# A nanobody against a DUF302 domain-containing protein

A protein surface where a β-strand lies beside a helix poses two chemical problems at once. The strand offers backbone groups that need precisely aligned hydrogen-bond partners, while the surrounding side chains mix hydrophobic patches with charges that are costly to bury. Here the surface belongs to a DUF302 domain-containing protein, and the binder is a 126-residue nanobody. All structures and binding outcomes are computed predictions, not laboratory measurements.

Target sequence: MSFQQRISIMRFLRICFLVLFCSTPAWAAETPAIEGTRVFQSALTFDEFLLRLKASIAAHKMGIVAEACADCGARKIGVEIAKNRVVMIYHPRFAVRMLKASIAAGIEAPLRLYVAEQKNGTQLTYRLPSFTFAPYGVQDLDAMAYELDGIFEKIVADTLK

Starting nanobody: EVQLVESGGGVVQPGGSLRLSCAASGFIFSADDMHWVRQAPGKGPEWVSSIFGASGAYLYADSVKGRFTISRDNSKNTLYLQMNSLRPEDTALYYCARTSGGTVLVHGPNPYFTYSSQGTLVTVSS

Backbone model:
Amino acid sequence: MSFQQRISIMRFLRICFLVLFCSTPAWAAETPAIEGTRVFQSALTFDEFLLRLKASIAAHKMGIVAEACADCGARKIGVEIAKNRVVMIYHPRFAVRMLKASIAAGIEAPLRLYVAEQKNGTQLTYRLPSFTFAPYGVQDLDAMAYELDGIFEKIVADTLK
Amino acid sequence: EVQLVESGGGVVQPGGSLRLSCAASGFIFSADDMHWVRQAPGKGPEWVSSIFGASGAYLYADSVKGRFTISRDNSKNTLYLQMNSLRPEDTALYYCARTSGGTVLVHGPNPYFTYSSQGTLVTVSS
């Protein structure tokens, strides 16, 4: 193998990485996701989706602290916007674990599920608990957050079943 | 470097079964959500199924519920799709995909997935 071939192989590997990026299916090479965020699309109407989501939250033994309704507020000032809800969920055992591990992490609670009406269905968005708590650098928060990741996955999976 | 390599495609008659495999390397397989996506000739990509990393919870598209089963074997870094009661409309190129750090599960094209490059062809015909 000549010296020129060995240099070409090394440049080929870097070029192939860039070319492999260009050779990905066109529908896969889009804007990067917002890191730490999960987004789910459903064909259910907003009202049906929200009803199922709330039932699933209760079935997985989480409480709903509050809901924010931006379209409700908009309507009071004469503005129509697509239906949306921030559903704020908690459990006292997780709240205690979080605050024992870091008082500063209290700003992250209650955790949130965002439901938005779309043209042909409903979208659910949430931040991964593991991503939310990772910047604190606390092992006990990371362990808690991983459990919460799993609970959120189950809530969403049951909602979308 | 992340690599996803599918296998198990082939030609099968309607009502038949196939099991697809996706061998994964270059990342912590057990931590990531894994997906199956298919693309029929002349059509856009269609999400088929997902399995979550943290819980192992799973989801199916309505078109495959009751016929397909997604699973993973973390000891082998392998994702599976068991396809039963196959129909001509299941004919497609099947890709596996992963997400890490954030997952978007939407119908149609999904810019948040890291897809395998080749896919495995499933043809269901008499």

Numbering is sequential along each chain and follows no antibody scheme. In the starting design, which is the first running best, binder Thr103 and Leu105 pair with the target strand from Thr37 to Gln41. Binder Phe52, Ala54, Ser55 and Leu59 meet the helix from Tyr146 to Leu160, and binder Asp33 forms a salt bridge with target Arg38. Every mutation is in the binder.

## T103R

With T103R, predicted binding comes out about equal to that of the running best. Thr103 makes backbone hydrogen bonds with target Thr37 and Val39 and rests against Arg38. In a shifted pose, the arginine only grazes Thr37 and Arg38. The contacts do not explain why this costs so little, and threonine stays.

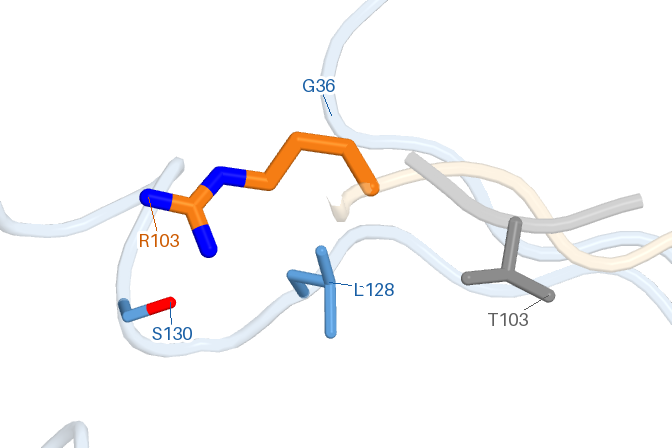
T103R with target Gly36, Leu128 and Ser130, the old binder laid onto the new pose; the old side chain is gray, the new one orange and the target residues blue. Here and below, any dashes link polar atoms that lie close in one sampled model; the text counts only contacts that most of the models share.

## G56Y

Binding-wise, the G56Y mutant is predicted to be impaired. Gly56 lightly touches target Glu153, whereas the mutant cannot be placed with confidence. The loop may need glycine's small size or backbone freedom, and glycine is kept.

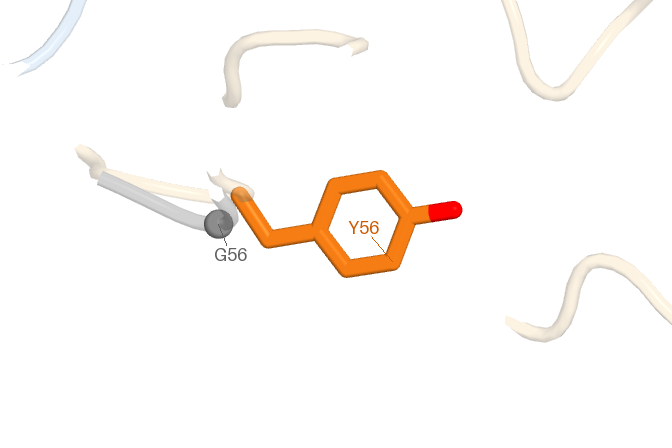
G56Y, with no target residue near enough to draw.

## A31R

For A31R, the computed binding verdict is favorable. Neither alanine nor arginine holds a steady contact with the target. Elsewhere, binder Leu105 gains packing against target Gln41, and binder Thr103 loses its backbone bond to target Thr37. The benefit may be indirect, as these contacts give no clear cause. This mutant becomes the running best.

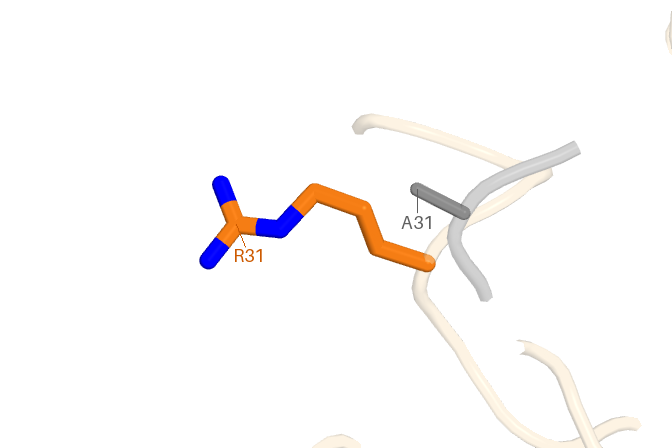
A31R, with no target residue within drawing range.

## F52Y

Consider F52Y, which is predicted to worsen binding greatly. Phe52 lies against target Phe40 and Glu153, and with tyrosine no reliable pose emerges. The added hydroxyl may crowd this spot or be buried without a partner. Phenylalanine stays.

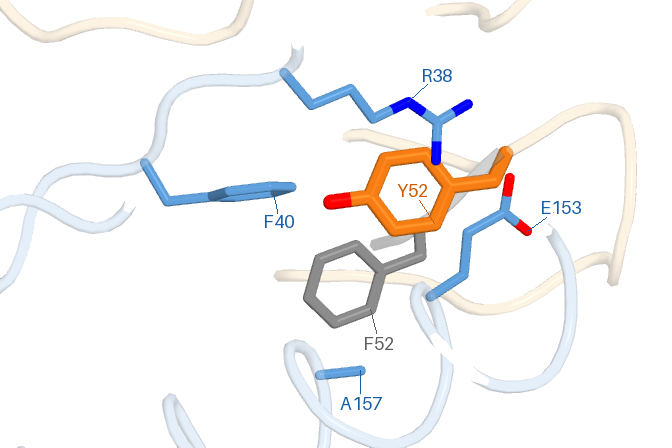
F52Y with target Arg38, Phe40, Glu153 and Ala157.

## F52L

With F52L, modelled binding comes out weaker than for the running best. Leucine remains hydrophobic but probably cannot match the flat ring's fit against target Phe40 and Glu153. Its own placement is uncertain, and the mutation is dropped.

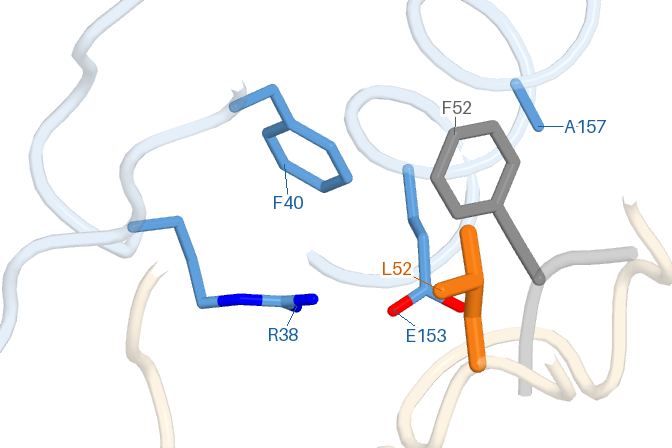
F52L with target Arg38, Phe40, Glu153 and Ala157.

## S55N

In predicted binding, the S55N mutant is severely impaired. Ser55 nestles against target Gly150, Glu153 and Lys154, and its hydrogen bonds to Glu153 include one involving backbone. The mutant has no dependable pose. Asparagine can also form hydrogen bonds, but may be too large for so close an approach to the helix. Serine is retained.

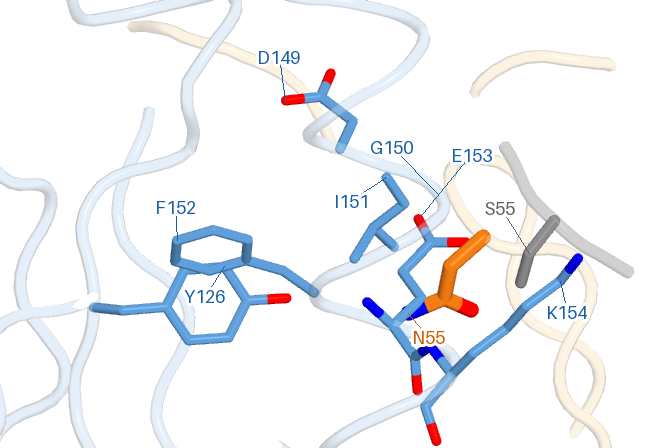
S55N laid onto the earlier design's pose, with target residues including Asp149, Gly150, Glu153 and Lys154.

## G101Q

For G101Q, the predicted binding verdict is neutral. Gly101 skims target Ile34, Gly36 and Thr37, while glutamine, in a shifted pose, skims Glu35 and Phe131. Binder Leu105 also loses its packing on target Gln41. One set of marginal contacts seems to replace another, and the running best stands.

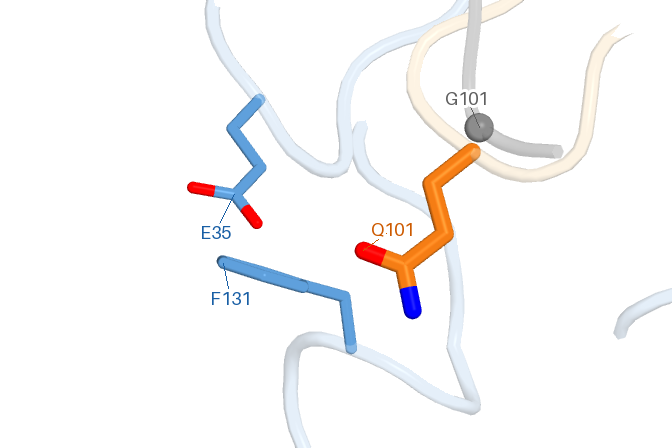
G101Q with target Glu35 and Phe131, the old binder laid onto the new pose.

## V106D

Consider V106D, which is expected to weaken binding sharply. Val106 only brushes target Gln41 and Leu160, yet aspartate leaves the complex without a trustworthy pose. A charge near the target leucine may be costly, and aspartate is also less suited than valine to an extended strand. Valine stays.

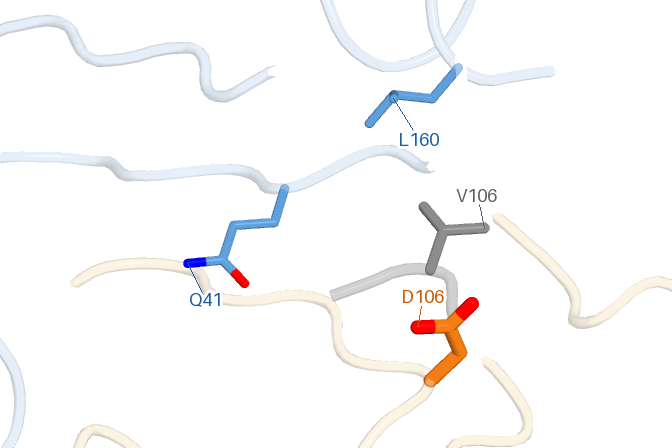
V106D laid onto the earlier design's pose, with target Gln41 and Leu160.

## F52M

With F52M, computed binding is weaker than for the running best. No settled pose shows whether methionine replaces the ring's contacts with target Phe40 and Glu153. Taken with tyrosine and leucine, it suggests that the site prefers a flat, wholly nonpolar side chain. Phe52 remains.

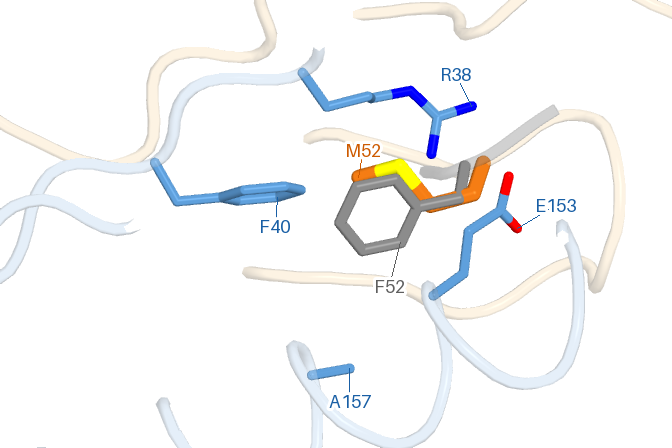
F52M with target Arg38, Phe40, Glu153 and Ala157.

## G102A

Binding-wise, the G102A mutant is predicted to be essentially unchanged. Gly102 makes glancing contact with target Ala33, Thr37, Arg38 and Val39, and alanine with only the last two. As the pose shifts, binder Thr103 gains a backbone bond to target Val39, while binder Leu105 loses its packing on target Gln41. These effects may cancel, and the mutation is not carried forward.

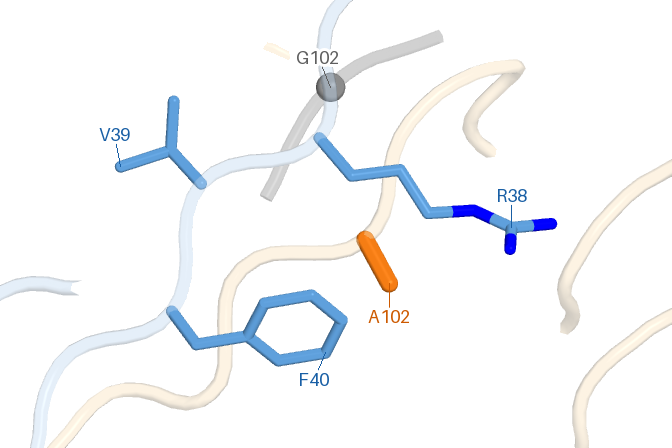
G102A with target Arg38, Val39 and Phe40, the old binder laid onto the new pose.

## S55D

For S55D, the modelled binding verdict is strongly unfavorable. Serine hydrogen-bonds to target Glu153, whereas aspartate gives no credible pose. Its extra bulk may be compounded by repulsion from target Asp149 and Glu153. Serine is kept.

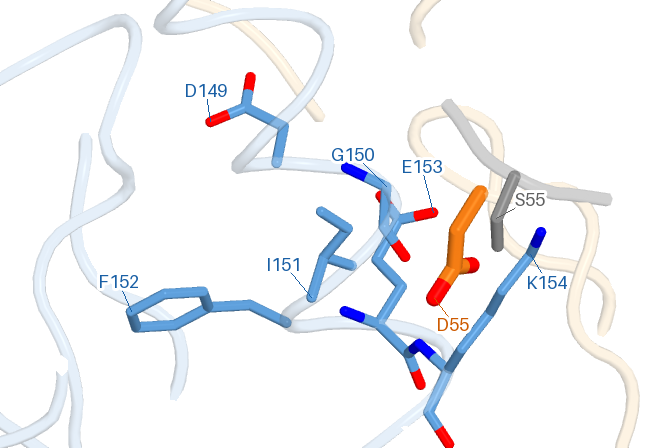
S55D laid onto the earlier design's pose, with target Asp149 through Lys154.

## S55Y

Consider S55Y, which is predicted to make binding far worse. Serine's close fit against target Gly150, Glu153 and Lys154 gives way to an uncertain pose. An amide, an acid and an aromatic ring all fare badly here, which points to size as the shared problem. Ser55 stays.

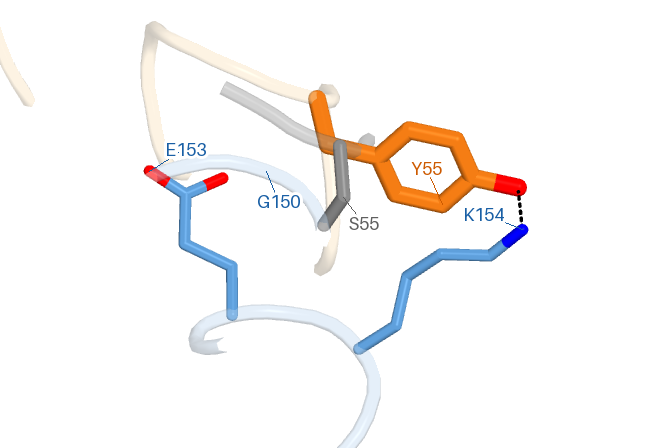
S55Y with target Gly150, Glu153 and Lys154.

## H107I

With H107I, predicted binding comes out far stronger than for the running best. His107 scarcely reaches target Ser42 and Ala43. In a shifted pose, Ile107 makes backbone hydrogen bonds with target Val39 and Gln41 and presses against Phe40, the role that binder Leu105 plays in the starting design.

Binder Leu59 now also meets target Phe40, and binder Ser100 and Thr103 gain backbone hydrogen bonds to target Arg38. Packing is lost between binder Thr103 and target Val39, and between binder Leu105 and target Gln41. The loop appears to slide by two residues along the strand, plausibly because the β-branched, hydrophobic isoleucine favors an extended backbone and covers the target's ring well. H107I joins A31R in the running best.

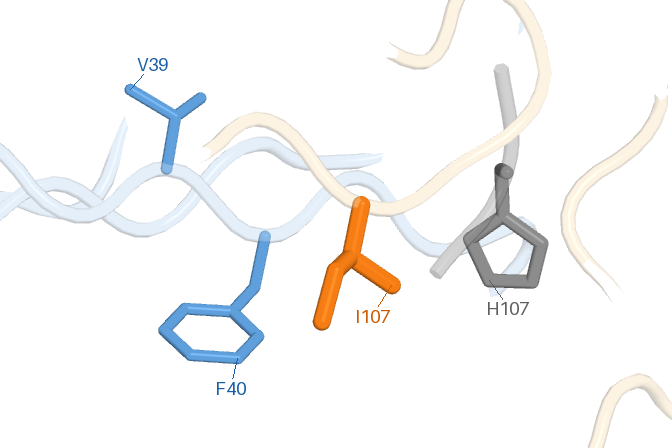
H107I with target Val39 and Phe40, the old binder laid onto the new pose.

## A54H

In computed binding, the A54H mutant is impaired. Ala54 sits against target Tyr146 and Asp149. Histidine keeps both and adds Glu153, but the pose shifts and binder Val104 loses its packing on target Ala33. The larger ring may gain local contact at the expense of the overall fit. Alanine is retained.

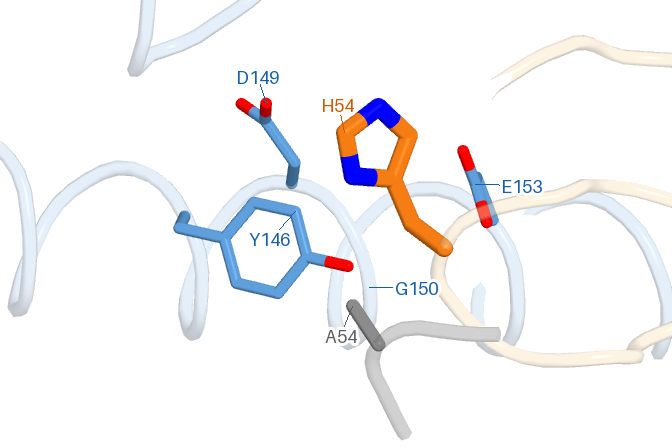
A54H with target Tyr146, Asp149, Gly150 and Glu153.

## T114D

For T114D, the predicted binding verdict is favorable. Thr114 rests against target Arg6, whereas aspartate has no steady target contact, so a salt bridge cannot be credited. Binder Thr103 gains a backbone bond with target Gly36, suggesting an indirect effect on the loop. The mutation is carried forward.

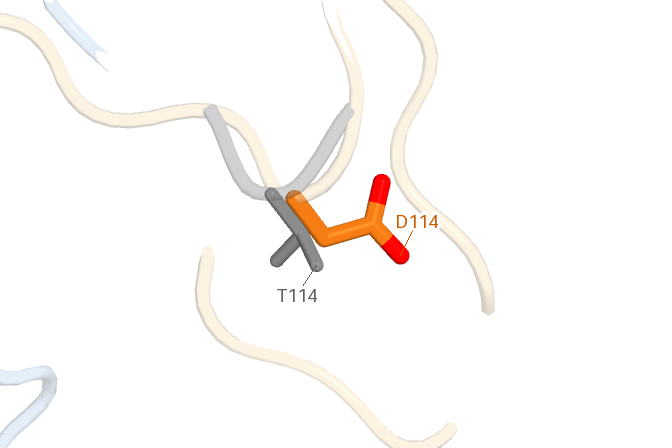
T114D, the old binder laid onto the new pose, with no target residue near enough to draw.

## What the target asks of a binder

The best design overall carries A31R, H107I and T114D. Its interface is modelled with confidence, and its predicted binding is far better than that of the start.

Final nanobody: EVQLVESGGGVVQPGGSLRLSCAASGFIFSRDDMHWVRQAPGKGPEWVSSIFGASGAYLYADSVKGRFTISRDNSKNTLYLQMNSLRPEDTALYYCARTSGGTVLVIGPNPYFDYSSQGTLVTVSS

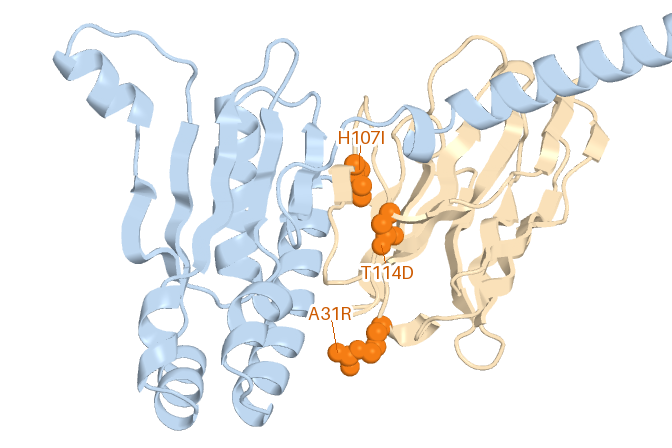
The whole final complex, with the target pale blue, the binder pale orange and the side chains that differ from the start as orange spheres.

Along the strand, the predictions favor an extended, hydrophobic binder segment that pairs backbone to backbone. Binder Leu105 bonds to target Thr37 and Val39, and binder Ile107 to Val39 and Gln41 while covering Phe40. Binder Val106 and Pro109 lie against target Val39 and Gln41, respectively. Target Arg38 is held by a salt bridge from binder Asp33 and hydrogen bonds with binder Ser100 and Thr103.

Along the helix, they favor phenylalanine at binder position 52 and small residues at 54 to 56, with Ser55 hydrogen-bonding to target Glu153. Binder Leu59 covers target Phe40, Ala157 and Leu160. Binder Arg31 and Asp114 are preferred too, though neither makes steady contact. The changes to avoid, on these predictions, are added bulk at positions 54 to 56, a hydroxylated or nonaromatic replacement for Phe52, and an acid at 106, the last tested only before the loop shifts.